# Minibinder mutants against the endoribonuclease MazF

A phenylalanine on a strand of MazF marked the site studied here, its aromatic ring set among charged side chains and accessible backbone groups. MazF is a bacterial toxin that cleaves RNA.

Target sequence: MYLPKRKDFIWLSFDPQAGHEQMGKRPALVISHDGFNQKMGFAYVCPVSNTQRQNPFYVAIPEGEAVTGVIMVDQLRSLDFRARKAQFICECPDLLFQDVLRRIKPILF

Starting design, a helical minibinder of 89 residues: SRLNEELIEAQRRAQRALERKGVKPAMKLFAQLPPEDADYRFYEKVARKFREAARKIEEKGGDPEVVRELRKLADALDRVAEEKRRKAQ

Predicted starting complex, target first:
């Protein structure tokens, strides 16, 4: 079975917190370390959306990547990746991942 | 399974080769990879797409490492397809 690794883009089913029910698969970016994910059976992820909204905590995915849309850093969540049938898409480029970390910083610190 | 692990490894190697050599058009194919429970014909279809991408790159004189890694990924997809096809019989 696939184990999510830090910086993987993956397909997941999301469990909306505010009643925004989504039954289909959506892309997400894995934030938490591989060892944590394996030990705990959970991973911390940021969902990806095709929303047109502007938000200072959305990081745009550059053209030419396998995944399109914005990484919604303010919607960071822990999820049971086996229950959500996590499926590997591709690795997030290092520069894009650093942009994501930069946006996480003001939320948590 | 072992074949699924080998497939994921082939996906990572192919993506890394594309990124190192700046070959962006084939990157879109990684979002089209079949889910684990998909029918064997879906795996065969995606394998053909990666082989076509490899062929186009090769015809334009592209990097042989990229061509090789895309073909290895297509082979890994076909191995999964073959196993699924056998189990369906």
């Amino acid at each position: 079975m696939y184990l999510p690794k830090r910086k993987d883009f993956i397909w997941l089913s999301f469990d909306p917190q505010a009643g925004h029910e989504q039954m289909g698969k959506r892309p997400a970016l894995v934030i938490s370390h591989d060892g944590f994910n394996q030990k705990m059976g959970f991973a911390y992820v940021c969902p990806v959306s095709n929303t047109q909204r502007q938000n200072p905590f959305y990081v745009a995915i550059p053209e030419g990547e396998a995944v399109t849309g914005v990484i919604m850093v303010d919607q960071l969540r822990s999820l049971d990746f086996r229950a959500r049938k996590a499926q590997f898409i591709c690795e997030c480029p290092d520069l894009l991942f650093q942009d994501v970390l930069r946006r996480i910083k003001p939320i948590l610190f | 399974s072992r074949l699924n692990e080998e497939l994921i490894e082939a996906q990572r190697r192919a993506q890394r080769a594309l990124e190192r050599k700046g070959v962006k058009p084939a990157m879109k194919l990684f979002a089209q990879l079949p889910p684990e429970d998909a029918d064997y014909r879906f795996y065969e279809k995606v394998a053909r797409k990666f082989r076509e991408a490899a062929r186009k790159i090769e015809e334009k004189g592209g990097d042989p490492e990229v061509v090789r890694e895309l073909r290895k990924l297509a082979d890994a997809l076909d191995r999964v397809a073959e196993e699924k096809r056998r189990k369906a019989q």

All structures and outcomes reflect how a prediction model saw the interface, and none was measured in a lab. Each mutant was built on the working design, meaning the best design up to that point, and compared with it. Edits always refer to binder residues.

## The loop and its neighbouring helices

The first mutant was Leu33Val+Phe42Asn. Binder Leu33, in a loop, made a backbone hydrogen bond to target Gln87, while Phe42, in helix 3, had no lasting contact with MazF. Predicted affinity rose sharply, and both edits were kept. Val33 retained the bond, Asn42 stayed out of the interface, and binder Lys24 gained a salt bridge with target Glu65. The benefit may have come indirectly, through the way the binder sat, and neither edit could be credited alone.

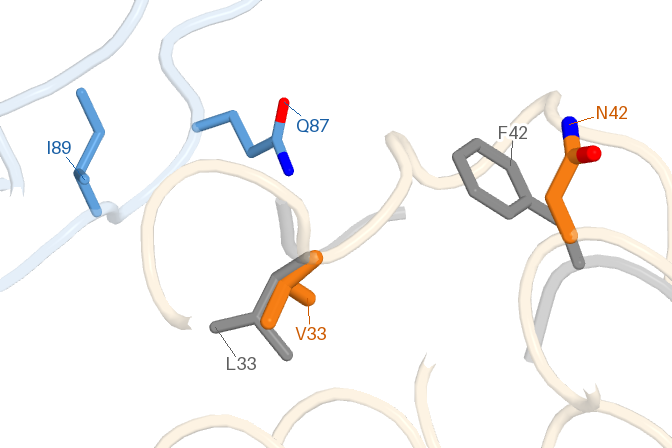
Leu33Val+Phe42Asn with target Gln87 and Ile89, showing old side chains in gray, new ones in orange and target residues in blue. Throughout, dashed lines are the polar contacts of just the one model drawn; the text follows the consensus of the predictions, so the two can differ.

Ala31Ile changed a helix 2 residue that only grazed target Trp11, Ala66 and Ile89. The mutant was predicted to bind far worse and was dropped. It could not be placed reliably on the target, possibly because a bulky, branched side chain did not fit where a methyl group had.

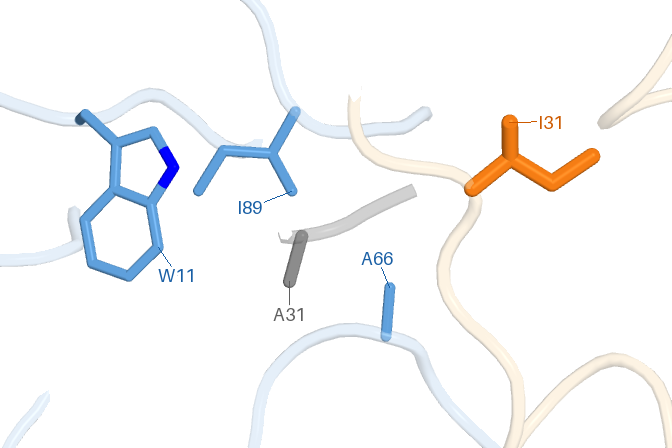
Ala31Ile overlaid on the earlier design's pose, beside target Trp11, Ala66 and Ile89.

Asn42Ala returned to helix 3, where the asparagine had no stable target partner. It scored above the working design and was carried forward. Alanine did not engage MazF either, so contacts did not explain the gain. It favors helices more than asparagine does and may have steadied the binder's fold.

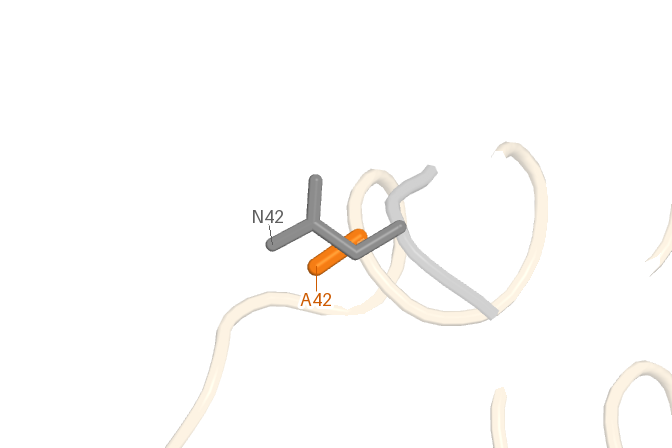
Asn42Ala, with no target residue near enough to be drawn.

## Helix 1 and the charged residues opposite

Glu19Arg reversed the charge of a helix 1 residue lying close to target Glu65, which was likewise negative. Predicted affinity rose, and the edit joined Val33 and Ala42 in the working design. Arg19 formed a salt bridge with target Glu65, hydrogen-bonded to the backbone of Glu91 and rested against Pro93. Binder Gln15 also gained contact with target Phe88 and a hydrogen bond to the Ile89 backbone. Turning a repulsion into an attraction was the likely reason, helped by arginine's long reach.

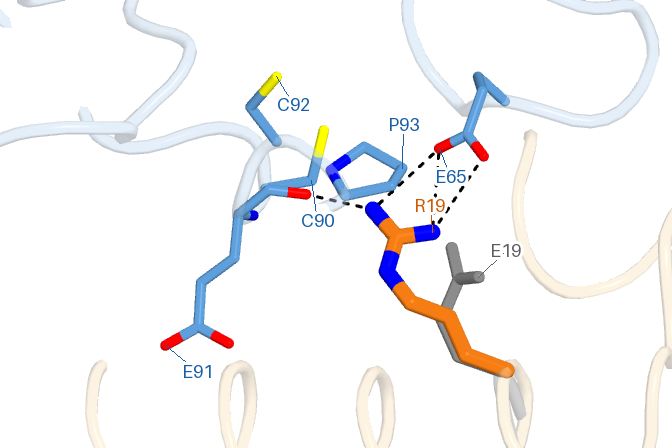
Glu19Arg with target Glu65, Glu91 and Pro93.

In Arg12Phe+Phe30Val, the original helix 1 arginine formed salt bridges with target Asp8 and Glu91, leaned on Phe88 and Glu91, and lay near the positive Lys5. Binder Phe30, in helix 2, brushed target Ala66 and Ile89. The pair scored far below the working design, and no dependable complex was predicted. Phenylalanine could not have supplied the salt bridges, although losing the ring at position 30 may also have mattered.

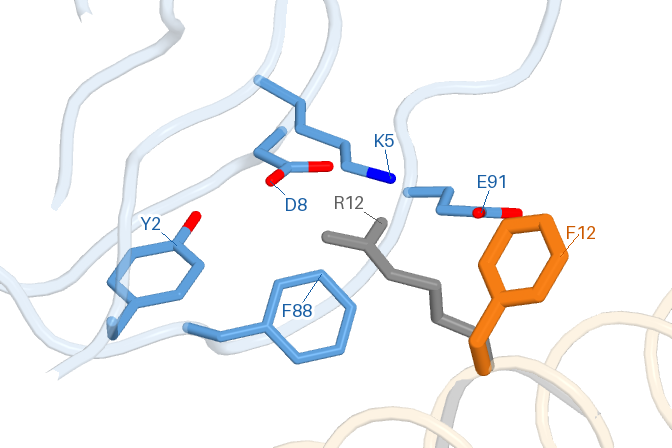
Arg12Phe overlaid on the earlier design's pose, with target Lys5, Asp8, Phe88 and Glu91.

## Across helices 1 and 2 and the loop

Ile8Tyr+Lys28Tyr put a tyrosine in each of the first two helices. Binder Ile8 had nestled against target Tyr2 and Phe88, while binder Lys28 had lain along target Glu65 and hydrogen-bonded to its backbone. Predicted affinity fell steeply. Tyr8 kept the same partners, but Tyr28 lost hold of the target and the binder shifted. Binder Pro25 and Ala26 now met the target loop from Gly64 to Ala66, whereas binder Gln15 lost its contacts with target Phe88 and Glu91, and binder Arg19 left target Pro93. The new loop contacts apparently did not repay those losses.

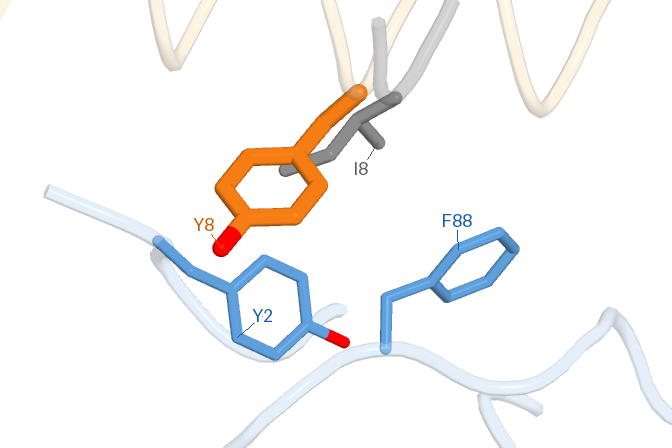
Ile8Tyr beside target Tyr2 and Phe88.

Phe30Trp enlarged the helix 2 ring that lightly touched target Ala66 and Ile89. The edit was predicted to diminish binding. Tryptophan made fuller contact with both residues, so the contacts alone did not account for the result. The larger ring may have fitted less comfortably within the binder.

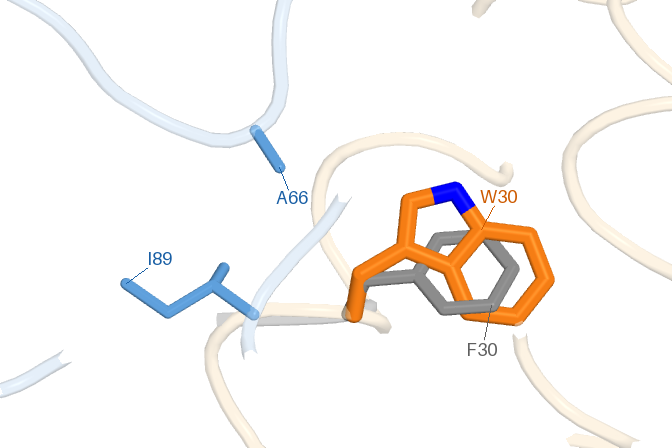
Phe30Trp beside target Ala66 and Ile89.

Gln11Tyr+Pro34Tyr replaced a helix 1 glutamine resting on target Phe88 and a loop proline whose backbone bonded to target Gln87. This mutant was predicted to bind much worse, and its position on MazF was left uncertain. Crowding at Phe88 and a loop loosened by the loss of proline were both plausible causes.

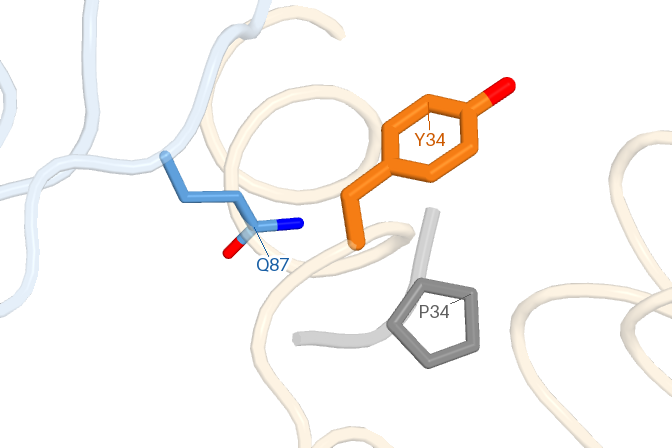
Pro34Tyr overlaid on the earlier design's pose, near target Gln87.

Arg16Val+Met27His changed a helix 1 arginine paired with target Glu91 and a helix 2 methionine that skimmed target Gly64, Glu65 and Ala66. It scored far below the working design. His27 settled against Gly64, but Val16 had no lasting target contact. Binder Arg12 also lost its salt bridge and packing with Glu91, and binder Gln15 came off target Phe88. Leaving Glu91 without those charged partners probably contributed, though the edits were not tested apart.

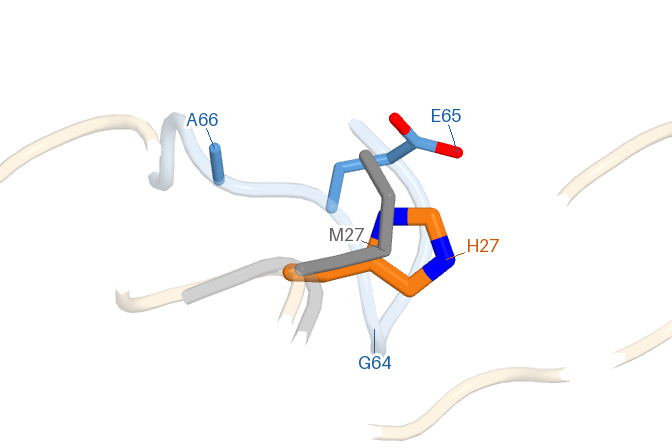
Met27His with target Gly64, Glu65 and Ala66.

Arg12Lys+Ala31Ile altered the arginine that bridged target Asp8 and Glu91, along with an alanine whose backbone, in this working design, hydrogen-bonded to target Trp11. Predicted affinity fell sharply, and no trustworthy binding arrangement emerged. Ala31Ile alone had done the same to an earlier working design, so the result said little about whether lysine could stand in for arginine.

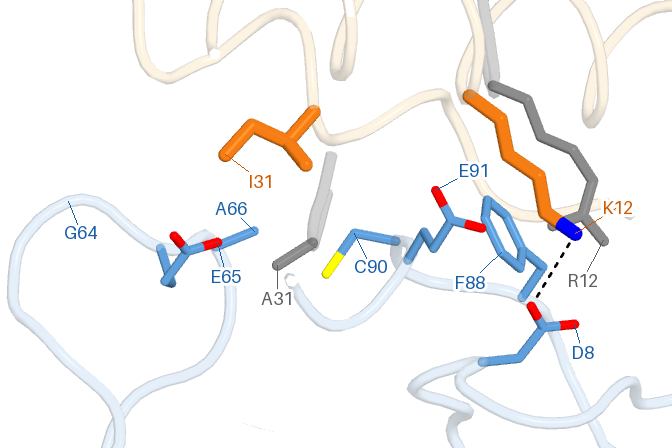
Arg12Lys+Ala31Ile with target Asp8, Ala66, Phe88 and Glu91.

## Opposite the target's Phe88 strand

In Gln15Phe+Phe30Tyr, the old helix 1 glutamine lay against target Phe88 and Cys90 and hydrogen-bonded to the backbones of Ile89 and Glu91. Binder Phe30 had only glancing contact with target Ala66 and Ile89. Together the edits were predicted to diminish binding greatly. Phe15 packed against Cys90 and Glu91 without the hydrogen bonds, and Tyr30 still hardly reached the target. Either the lost bonds or a poorly accommodated hydroxyl at position 30 could have been responsible.

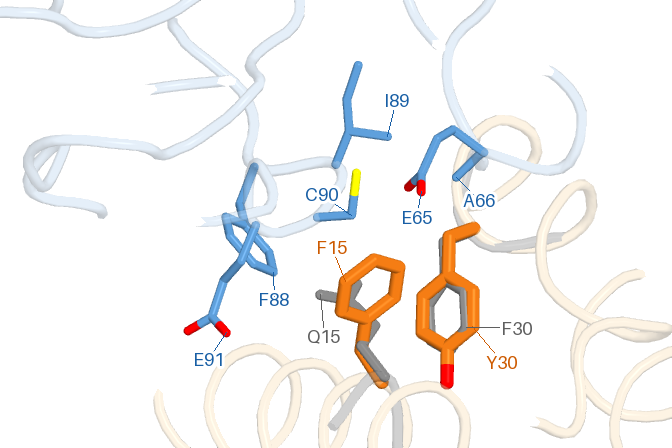
Gln15Phe+Phe30Tyr with target Ala66 and the stretch from Phe88 to Glu91.

Gln15Tyr changed only that glutamine, with its packing and backbone bonds along the target strand. The mutant scored about level with the working design and was not adopted. Tyr15 hydrogen-bonded to target Glu65 and the backbone of Ala66, and packed against Ala66 and Cys90. Binder Met27 and Lys28 gained contacts with target Glu65 and Gly64, respectively. These loop contacts seemed to offset what was given up on the strand.

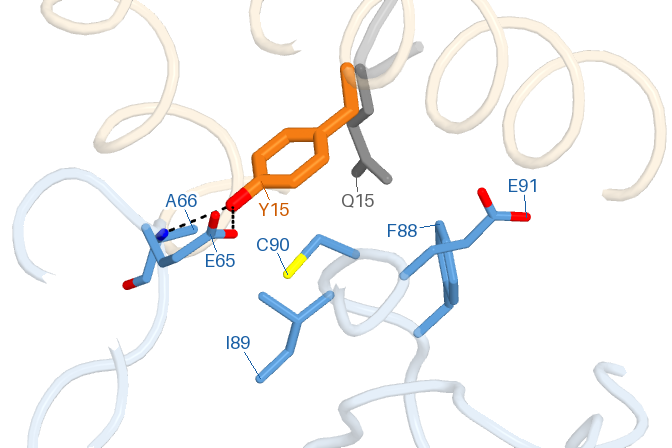
Gln15Tyr with target Glu65, Ala66, Phe88 and Cys90.

Gln11Asn shortened a helix 1 side chain lying on target Phe88 by one methylene group. Predicted affinity fell. Asn11 still touched the ring, so no lost partner explained the drop, but the shorter chain perhaps covered it less well.

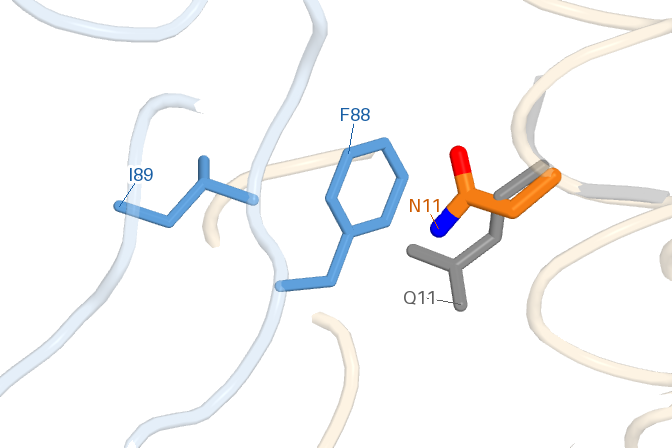
Gln11Asn beside target Phe88 and Ile89.

Arg12Val put a small hydrophobic residue in place of the arginine that paired with target Asp8 and Glu91 and leaned on Phe88. The mutant was predicted to bind worse. Val12 still packed against Phe88 and Glu91 but made no salt bridges. Those bridges appeared to be worth more than any relief from repulsion by target Lys5.

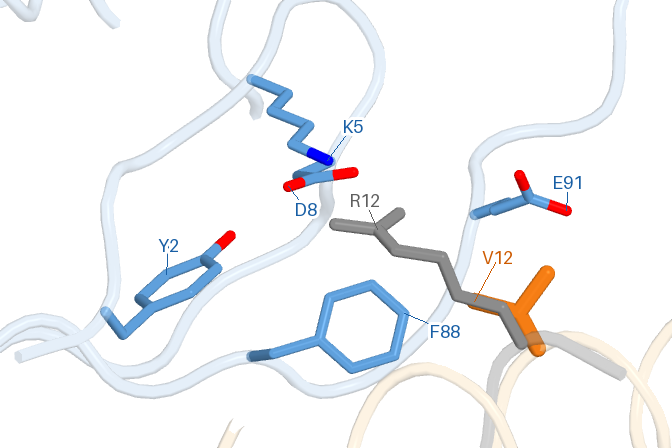
Arg12Val with target Lys5, Asp8, Phe88 and Glu91.

Val33His changed the loop residue whose backbone bonded to target Gln87. It scored below the working design. Histidine preserved that bond and added a side-chain hydrogen bond to Gln87, leaving the decline unexplained by contacts. In general, an exposed hydrogen bond gains little because it replaces bonds to water.

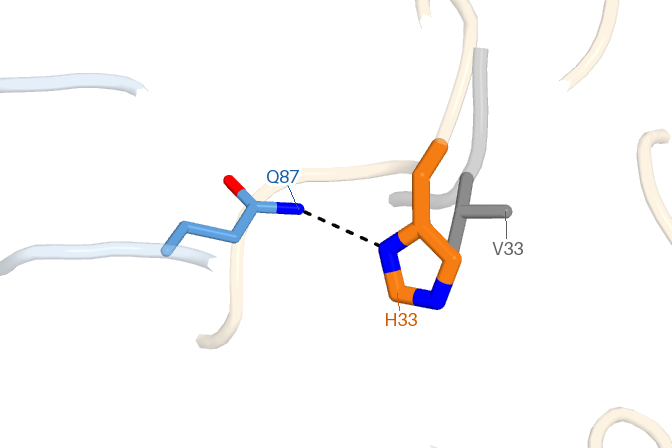
Val33His beside target Gln87.

Phe30Ile swapped the helix 2 ring that grazed target Ala66 and Ile89 for a branched aliphatic chain. Predicted affinity fell a long way, and Ile30 made no persistent target contact. So large a cost for so light a contact suggested a structural role. Phenylalanine may have positioned helix 2, which would fit the losses in the mutants carrying valine, tryptophan or tyrosine there.

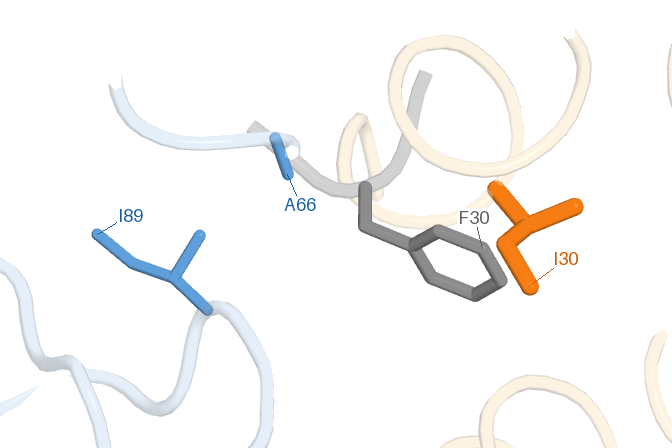
Phe30Ile beside target Ala66 and Ile89.

## The edge near target Tyr2

Ile8Lys+Arg12Val replaced the isoleucine against target Tyr2 and Phe88 and the arginine bridging target Asp8 and Glu91. The pair was predicted to diminish binding. Lys8 kept the isoleucine's packing partners and formed its own salt bridge with target Asp8, while Val12 touched Phe88 and Glu91. As Arg12Val alone had also scored lower, a positive charge one helical turn away seemed unable to substitute for the arginine.

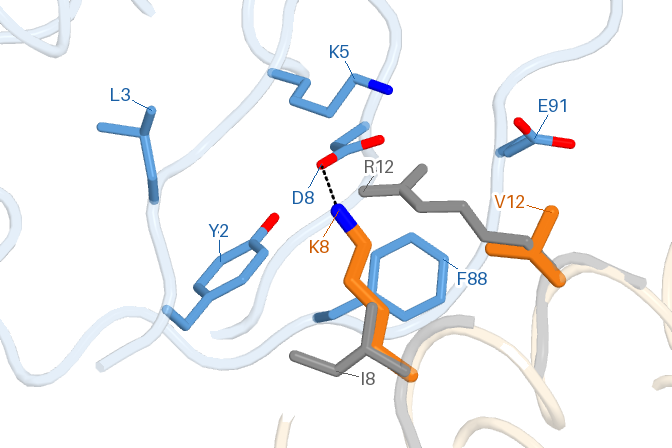
Ile8Lys+Arg12Val with target Tyr2, Asp8, Phe88 and Glu91.

Ile8Val+Pro35Asp trimmed the same isoleucine beside target Tyr2 and Phe88 and replaced a loop proline that just reached target Gln87. Predicted affinity was essentially unchanged, and the working design stood. Val8 kept both partners, Asp35 formed a salt bridge with target Lys25, and binder Asp37 gained one with target Lys85. These bridges may have added little, or may have offset small costs from the shorter side chain and the missing proline.

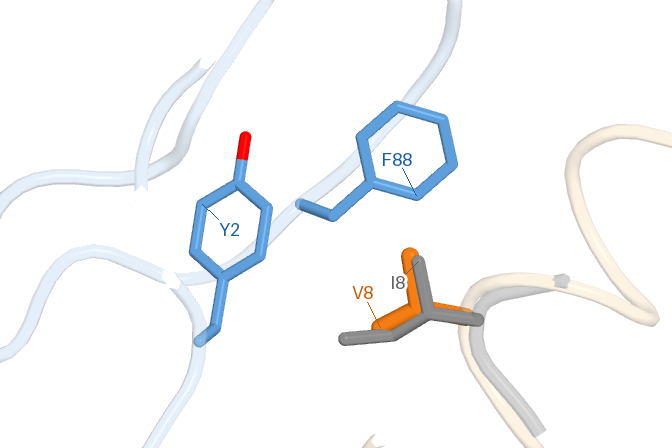
Ile8Val beside target Tyr2 and Phe88.

## The whole interface

The best design overall was Glu19Arg+Leu33Val+Phe42Ala relative to the start. It was predicted to bind far better than the starting design, with a confidently modelled interface.

Final sequence: SRLNEELIEAQRRAQRALRRKGVKPAMKLFAQVPPEDADYRAYEKVARKFREAARKIEEKGGDPEVVRELRKLADALDRVAEEKRRKAQ

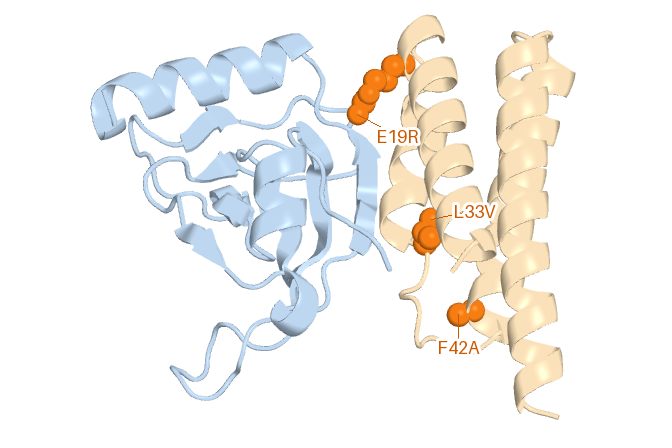
The final complex, with the target in pale blue, the binder in pale orange and side chains that differ from the start as orange spheres.

The predictions favored a binder whose helix 1 covered target Phe88 and offered positive charges to the nearby acids. Binder Arg12 paired with target Asp8 and Glu91, Arg16 with target Glu91, and Arg19 with target Glu65. Mutants with a single edit supported arginine at 12 and 19, while the case for 16 rested on a double mutant. Binder position 8 suited a modest aliphatic side chain, and position 11 preferred glutamine to asparagine. Position 15 accepted glutamine or tyrosine, both able to pack and hydrogen-bond.

Beyond that helix, the favored binder kept Lys28 against target Glu65, phenylalanine at 30 and a small alanine at 31. Its Val33 and Pro34 presented their backbones to target Gln87, and helix-friendly alanine outscored asparagine at 42, away from the interface. The predictions argued against an acid facing target Glu65, removing the arginines around target Glu91, branched bulk at binder position 31 and every replacement tried for binder Phe30. Added contacts alone did not reliably raise predicted affinity.